# Reading a nanobody interface, mutation by mutation

The starting design is a 115-residue nanobody (VHH) that the modelling cannot place with confidence on its target, a reductase C-terminal domain-containing protein from Parvibaculum sp.

Target sequence, possibly one domain of the protein: MPWFWSDQYDLKLQIVGLSAGYDEVVVRGDPENERSFAVFYLKDGVMIASDAVNRAPEHMMSRRLIAAKAKIPAAKLADESINMKDMAE

Starting nanobody: QVQLVESGGGLVQAGGSLRLSCAASGFTFPILRMAWYRQAPGKEREWVAAIFVRAGLTKYADSVKGRFTISRDNAKNTVYLQMNSLKPEDTAVYYCYVLSRNSYWGQGTQVTVSA

Here is the predicted structure of the unmutated complex.
Amino acid sequence: MPWFWSDQYDLKLQIVGLSAGYDEVVVRGDPENERSFAVFYLKDGVMIASDAVNRAPEHMMSRRLIAAKAKIPAAKLADESINMKDMAE
Amino acid sequence: QVQLVESGGGLVQAGGSLRLSCAASGFTFPILRMAWYRQAPGKEREWVAAIFVRAGLTKYADSVKGRFTISRDNAKNTVYLQMNSLKPEDTAVYYCYVLSRNSYWGQGTQVTVSA
Repeated sequence: MPWFWSDQYDLKLQIVGLSAGYDEVVVRGDPENERSFAVFYLKDGVMIASDAVNRAPEHMMSRRLIAAKAKIPAAKLADESINMKDMAE
Repeated sequence: QVQLVESGGGLVQAGGSLRLSCAASGFTFPILRMAWYRQAPGKEREWVAAIFVRAGLTKYADSVKGRFTISRDNAKNTVYLQMNSLKPEDTAVYYCYVLSRNSYWGQGTQVTVSA
């Protein structure tokens, strides 16, 4: 049996917002090695969309940040040492 | 039914080029990421290149930066890997990977680079 069949996972995909018009993309997590990551789409520093793969906290915070039209530094979004609950402050 | 069909492998001399293709079909859930991995004999599978479909963002392993280019056909769910300046170290089975509702792997295509 090929070993790559064992990489099957239940994935939870949560998408919010429309990415059209973005000028910057931020990846949080390690999609090359993990099945848990988020992709954020920014326009002029404001989050306009997100794709969360097995990342419910990132999805929930993204809904808030998009609704608030909050400006968030890309480096902060990419930094996994910063808890998502602290992104709104 | 989900299918991944890889093509473009073969034997090439060092310094040469090959273009791999992976045609993805049968997906009803959005495709989020397409990638190429490779496995040389006796080694673990390693990541080579990826493209995030919605973002168009491409990323590369350090060992292939500047030599390999991943791209996607907008009209088709087909991902390509253009491999230039090939080295014997690039010899491996190359696997197409698609992230959608689940992880999907192709059967692999052999690339052999002779000195």

Every structure and binding outcome here is a prediction, with no experimental measurement behind it. Residues are numbered sequentially along each chain, not by an antibody scheme. Mutations are always in the nanobody, whose binding loops are CDR1, CDR2 and CDR3. Each design is made from and compared with the best so far, called the working design.

## R54S, K59N and N102A

Predicted affinity falls with R54S and K59N in CDR2 and N102A in CDR3. Neither this design nor the start has a reliable position on the target, so contacts cannot explain the drop. The start remains the working design.

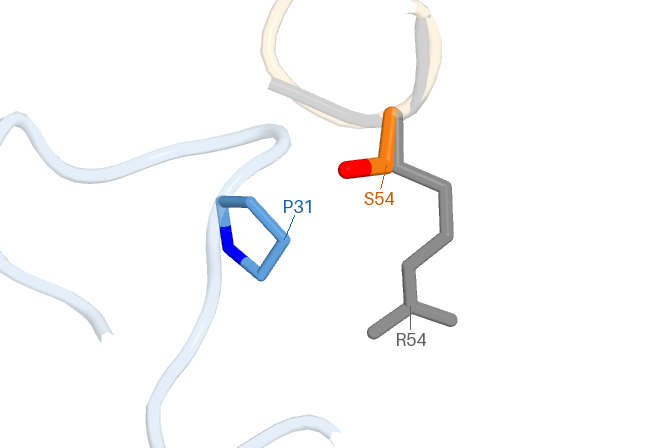
R54S near target P31, with the old binder laid onto the new pose, the old side chain in gray, the new in orange and the target in blue. These views use one predicted model apiece and draw its polar contacts as dashes; only those that persist from model to model count as bonds in the text.

## S103D

With S103D in CDR3, computed binding goes up sharply. The nanobody now takes a defined position, with D103 forming a salt bridge to target R35. Serine cannot supply that opposite charge, which plausibly anchors the loop. S103D is carried forward.

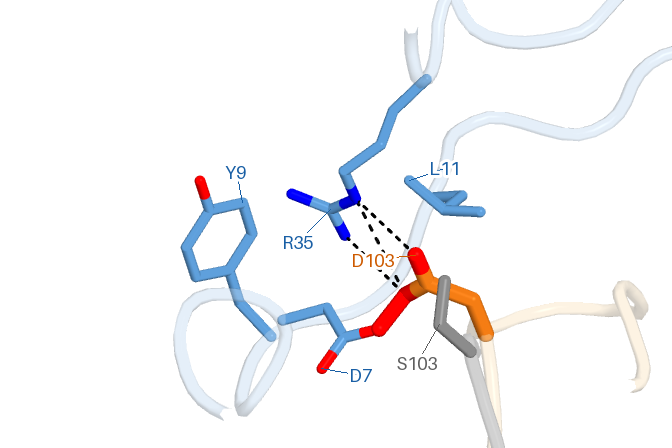
S103D with target D7, Y9, L11 and R35.

## L32M, R54N and R101Y

This design is predicted to bind far more weakly. In the working design, L32 in CDR1 rests against target L13, I15 and D51. R54 pairs with target D51 and hydrogen-bonds to the backbone of G17 and S50, while R101 pairs with target D10. The variant has no dependable pose. Removing the charges may be responsible, but no mutation is isolated.

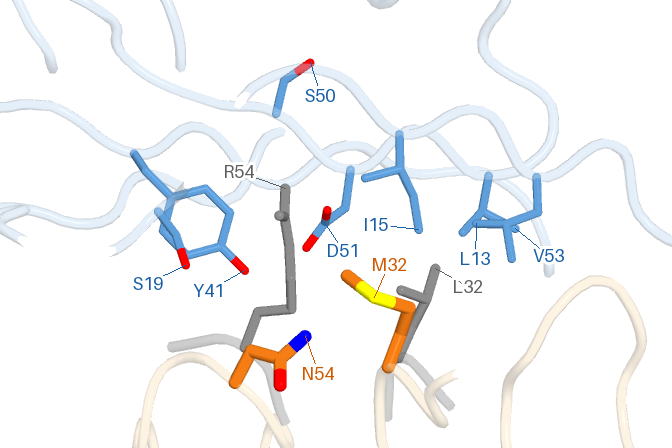
R54N and L32M laid onto the earlier pose, near target L13, I15, Y41 and D51.

## R33K, R54A and D103Q

Predicted affinity falls steeply. R33 in CDR1 had hydrogen-bonded to the backbone of target P31, and R54 and D103 had formed salt bridges with target D51 and R35. The new placement is uncertain, perhaps because neither alanine nor glutamine can keep a salt bridge.

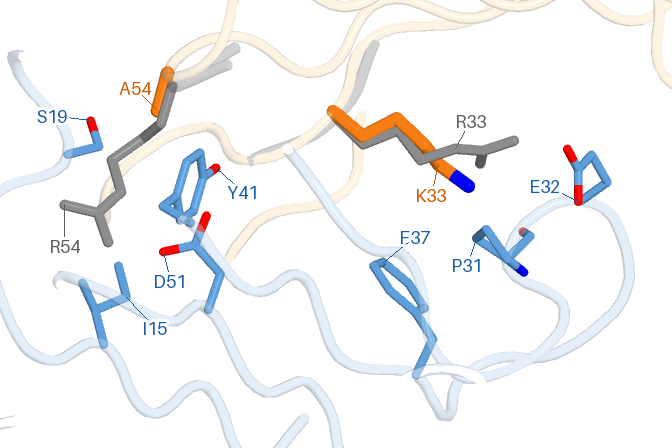
R54A and R33K laid onto the earlier pose, near target P31, F37, Y41 and D51.

## R33Y

R33Y alone sends computed binding far down. Tyrosine replaces the flexible, charged side chain that reached the backbone of target P31, and the nanobody no longer settles convincingly. In this sequence, the ring apparently cannot stand in for arginine.

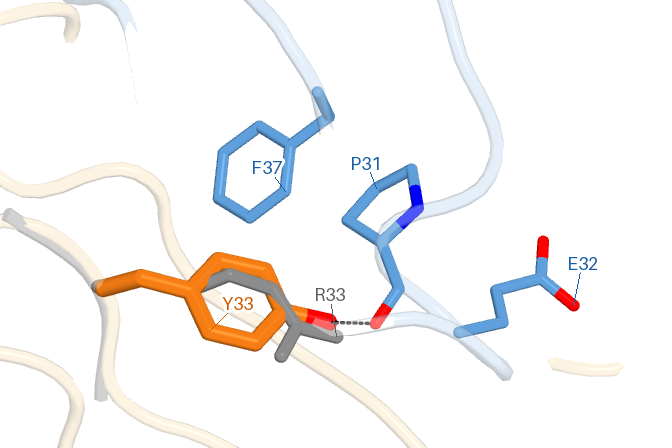
R33Y beside target P31, E32 and F37.

## N102I

The N102I design is predicted to bind more weakly. N102 hydrogen-bonds to target D10 and to the backbone of D10 and L11, whereas I102 only grazes L11. Isoleucine's lack of a polar group probably accounts for the loss. The working design still carries only S103D.

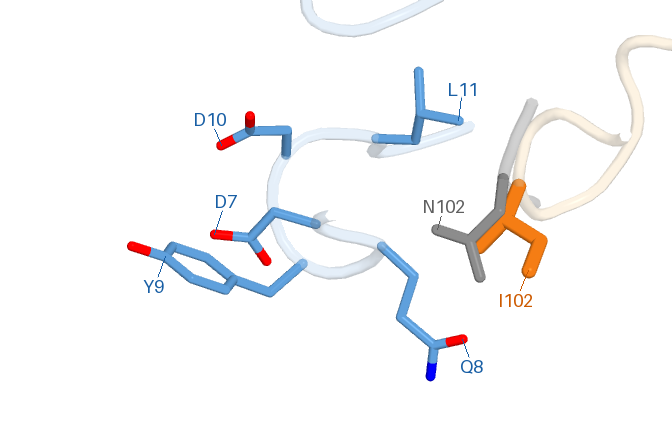
N102I beside target D7, Q8, Y9, D10 and L11.

## R33Y, L99I and R101E

Together these mutations make predicted affinity rise, and all three join the working design. Y33 lies against target P31 and F37. I99 in CDR3 keeps leucine's contacts with target F37 and V53 but loses L11. E101 gives up the salt bridge to target D10, meets Y9 and keeps the backbone hydrogen bond to L11. Elsewhere, F29 reaches target Y9 and F52 reaches target V27, while N102 loses a hydrogen bond to target D10.

R33Y was very harmful alone, so its effect appears to depend on the accompanying CDR3 changes. No single mutation can take the credit.

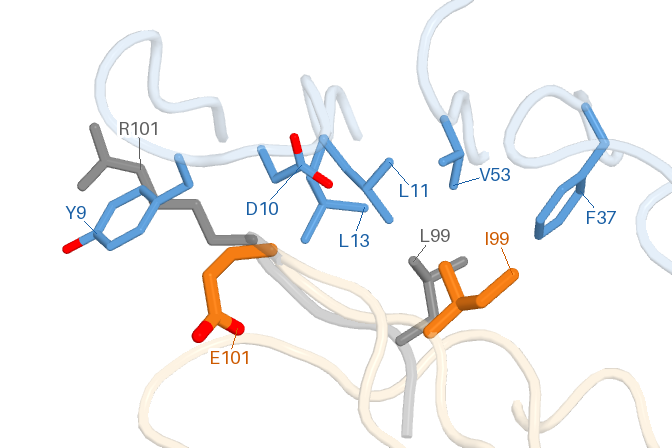
L99I and R101E with target Y9, D10, L11, F37 and V53.

## F52M

Computed binding goes down sharply with F52M in CDR2. F52 sits in a nonpolar patch made of target V27, P31, F37 and V39, and with methionine no trustworthy pose remains. Since methionine is also hydrophobic, the ring's flat, rigid shape seems to matter.

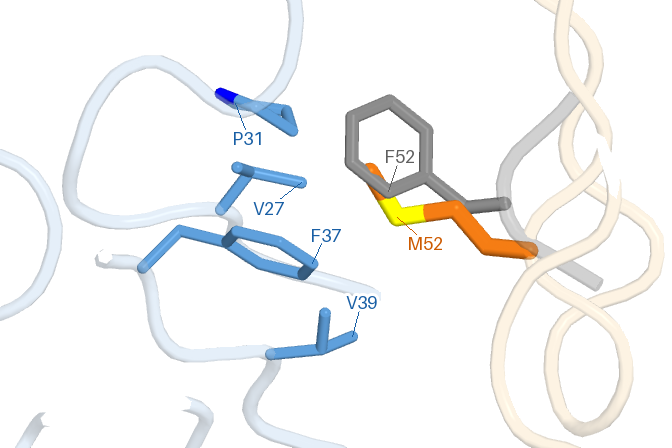
F52M with target V27, P31, F37 and V39.

## F29V, F52W and S100L

Predicted affinity falls a long way. F29 in CDR1 had contacted target F4 and Y9, F52 had filled its patch, and S100 in CDR3 had brushed target L11 and L13. The variant cannot be placed reliably. Tryptophan may be too bulky, though either other mutation could contribute.

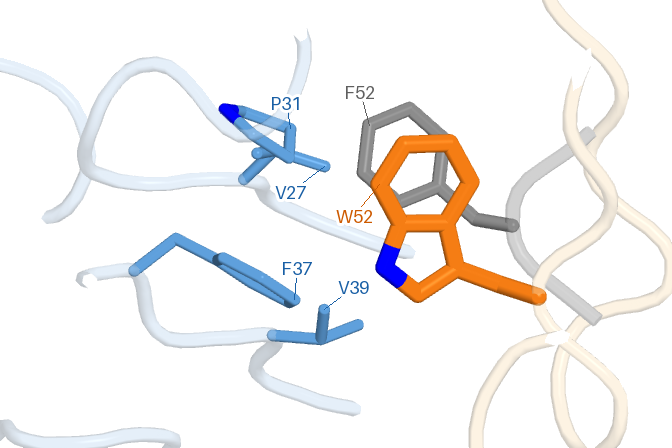
F52W with target V27, P31, F37 and V39.

## F52I and R54S

This pair yields a design predicted to bind much more weakly. CDR2 loses both the ring facing target F37 and the charge paired with target D51, and the pose becomes uncertain. Their separate costs cannot be read from this design.

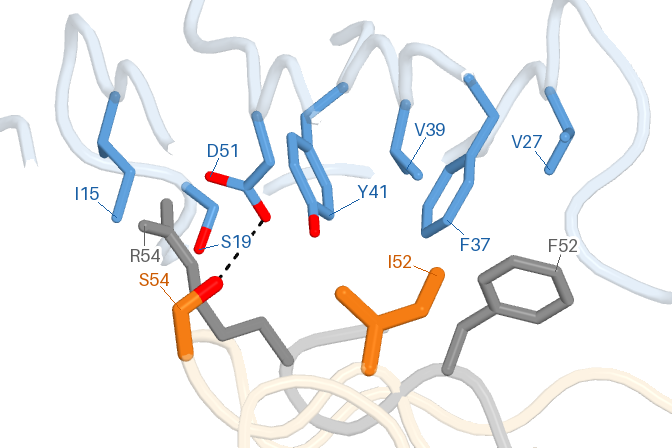
F52I and R54S near target V27, F37, V39, Y41 and D51.

## F29E, E101G and N102Y

Computed binding drops far below that of the working design. The old residues all met the target's N-terminal stretch: F29 at F4 and Y9, E101 at Y9 and L11, and N102 at D10. No clear pose survives. A charge in place of a ring, or a loop loosened by glycine, could be the cause.

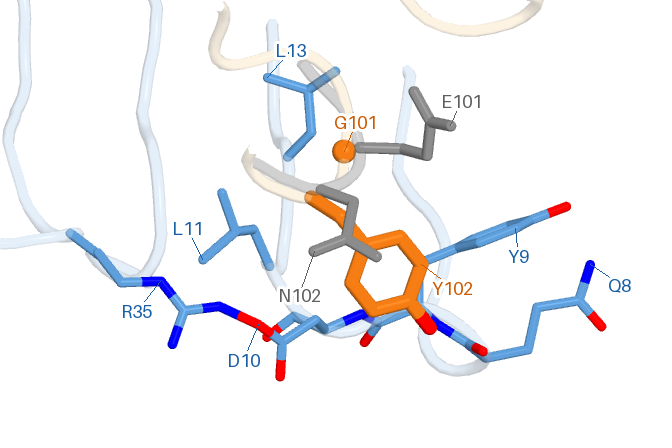
E101G and N102Y laid onto the earlier pose, near target Y9, D10 and L11.

## F52W, L57S and Y97D

Here too, predicted affinity falls greatly. L57 in CDR2 and Y97 in CDR3 had only skimmed target V27 and R35, respectively, so suspicion rests on replacing the well-seated F52. With combined mutations and no firm placement, that remains a guess.

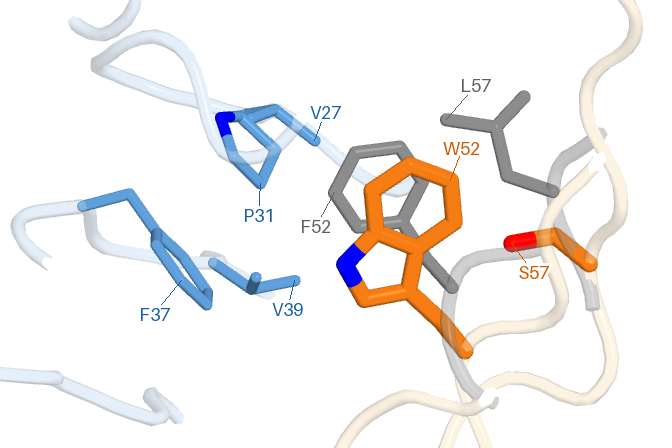
F52W and L57S with target V27, P31, F37 and V39.

## P30I and L32I

With these CDR1 mutations the nanobody is predicted to bind more tightly, and both are kept. Their own contacts actually thin out. P30 lay against target I15, whereas I30 only brushes L13 and I15. I32 keeps leucine's contact with target L13 but loses D51.

Meanwhile, R54 regains its contact with target Y41 and its hydrogen bonds to the G17 and S50 backbone, although F29 and E101 leave target Y9. The benefit may be indirect, with a reshaped CDR1 letting CDR2 seat better.

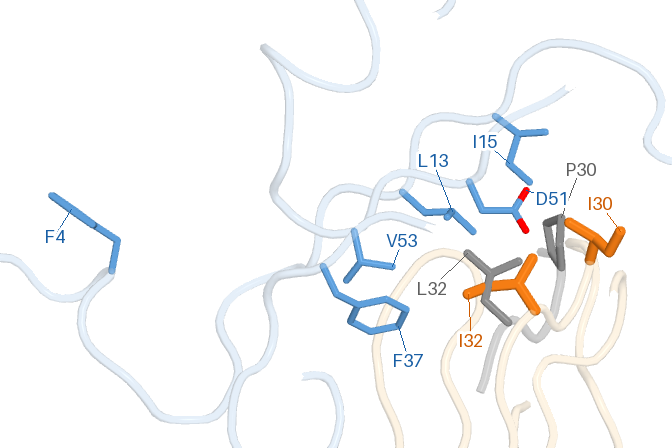
L32I and P30I near target L13, I15, D51 and V53.

## I32S, Y33R and R54S

Computed binding goes down heavily. The mutations replace I32 against target L13, Y33 against target P31 and F37, and R54 with its polar network around target D51. The pose is no longer well defined, plausibly because nonpolar and charged contacts are disturbed together.

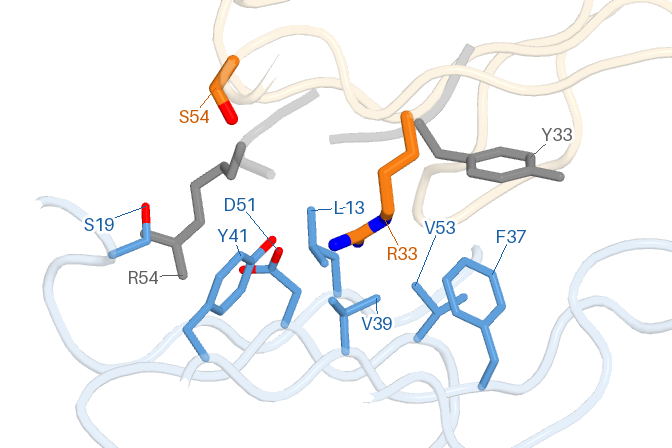
R54S and Y33R laid onto the earlier pose, near target F37, Y41 and D51.

## F52Q

Predicted affinity falls with F52Q. Glutamine makes only glancing contact with target P31, F37 and V39, and misses V27. Y33 leaves target F37 and hydrogen-bonds to target E32, which also forms a salt bridge with the nanobody's K59. These polar gains apparently do not repay the loss of the ring.

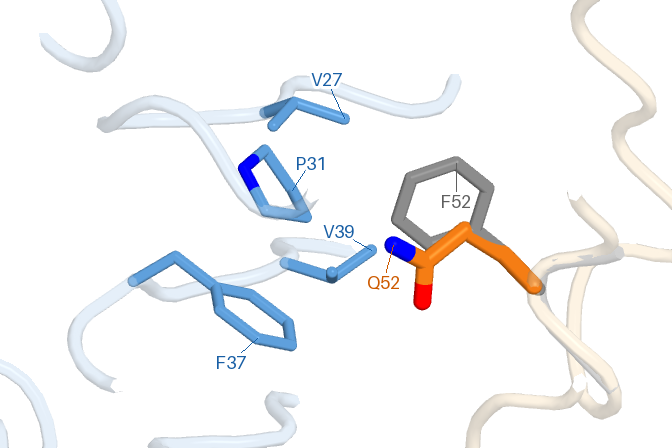
F52Q with target V27, P31, F37 and V39.

## I30P and D103S

Restoring these starting residues gives weaker predicted binding. P30 again rests on target I15, while S103 offers target R35 a hydrogen bond in place of the salt bridge and loses contact with L11. This fits the earlier value of D103, although I30P may share the blame.

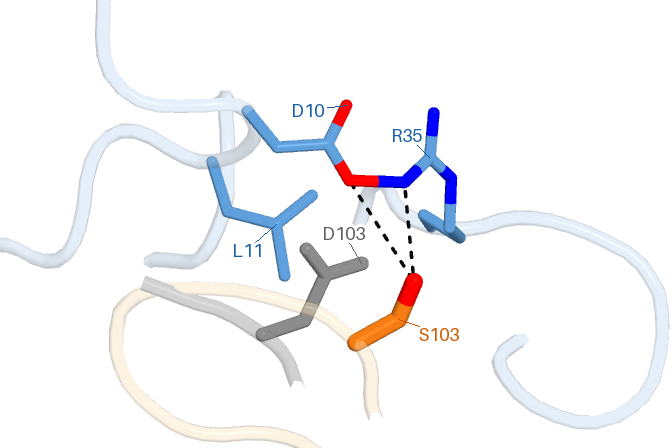
D103S with target D10, L11 and R35.

## I99D

I99D brings a large fall in predicted affinity. In the working design, I99 nestles among target L11, F37 and V53, but aspartate only skims R35, F37 and V53. Putting a charge against this nonpolar surface is probably costly, even with target R35 nearby.

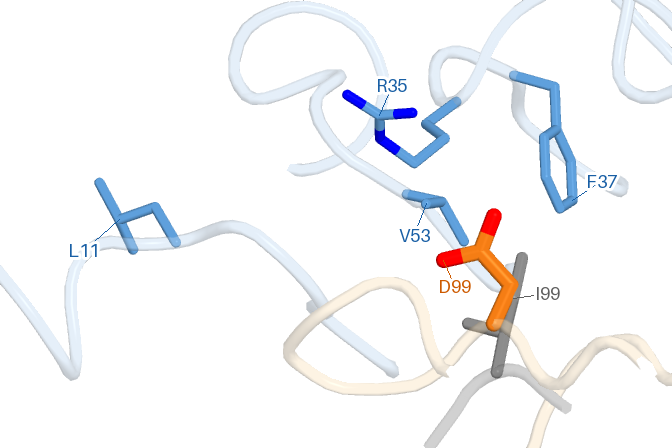
I99D with target L11, R35, F37 and V53.

## S100L

Computed binding goes down with S100L. Serine lightly touches target L11 and L13, and the larger leucine merely grazes L13. F29 also loses contact with target L13, and R54 loses its hydrogen bond to target S50. The extra bulk may nudge other loops out of position.

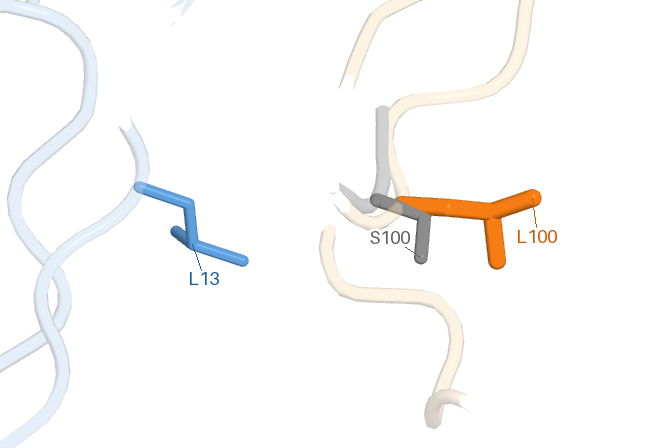
S100L beside target L13.

## F52V

The F52V design is predicted to bind far more weakly. Valine is likely too short to span target V27, P31, F37 and V39 as phenylalanine does, and no secure pose emerges. Polar glutamine cost less, so hydrophobicity alone does not explain this position.

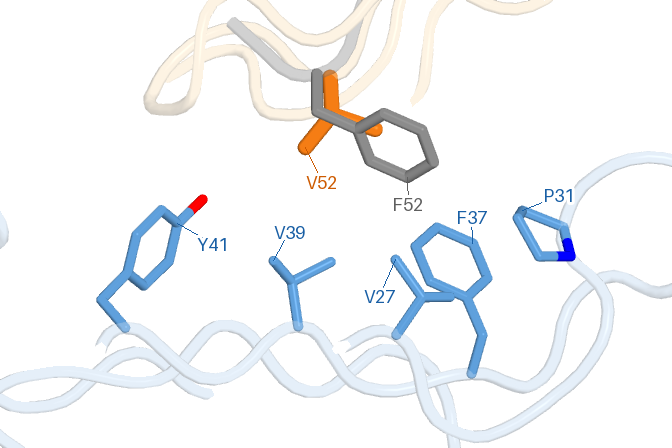
F52V with target V27, P31, F37, V39 and Y41.

## The final design

The best design carries P30I, L32I, R33Y, L99I, R101E and S103D. It is predicted to bind far more tightly than the start, and its interface is modelled with moderate confidence.

Final sequence: QVQLVESGGGLVQAGGSLRLSCAASGFTFIIIYMAWYRQAPGKEREWVAAIFVRAGLTKYADSVKGRFTISRDNAKNTVYLQMNSLKPEDTAVYYCYVISENDYWGQGTQVTVSA

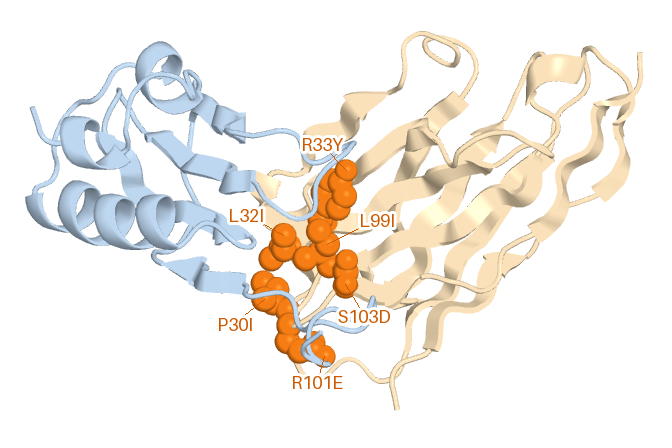
The whole final complex, with the target pale blue, the nanobody pale orange and side chains that differ from the start as orange spheres.

## What this target wants from a binder

The predictions favor well-fitted nonpolar side chains around target F37: phenylalanine at nanobody position 52, facing V27, P31 and V39, and an aliphatic residue such as isoleucine at 99, facing L11 and V53. They also favor complementary charges, with aspartate at 103 for target R35 and arginine at 54 for target D51, although R54 was never changed alone.

Around these, F29 and I32 cover target L13, A55 meets target Y22, V25 and Y41, and framework residues Y37 and W47 engage target E32. Y33 covers target P31 and F37, but is favored only alongside L99I and R101E.

The predictions argue against replacing F52, placing an acid at 99, adding bulk at 100, swapping polar N102 for a hydrophobic residue, or removing the charges at 54 and 103.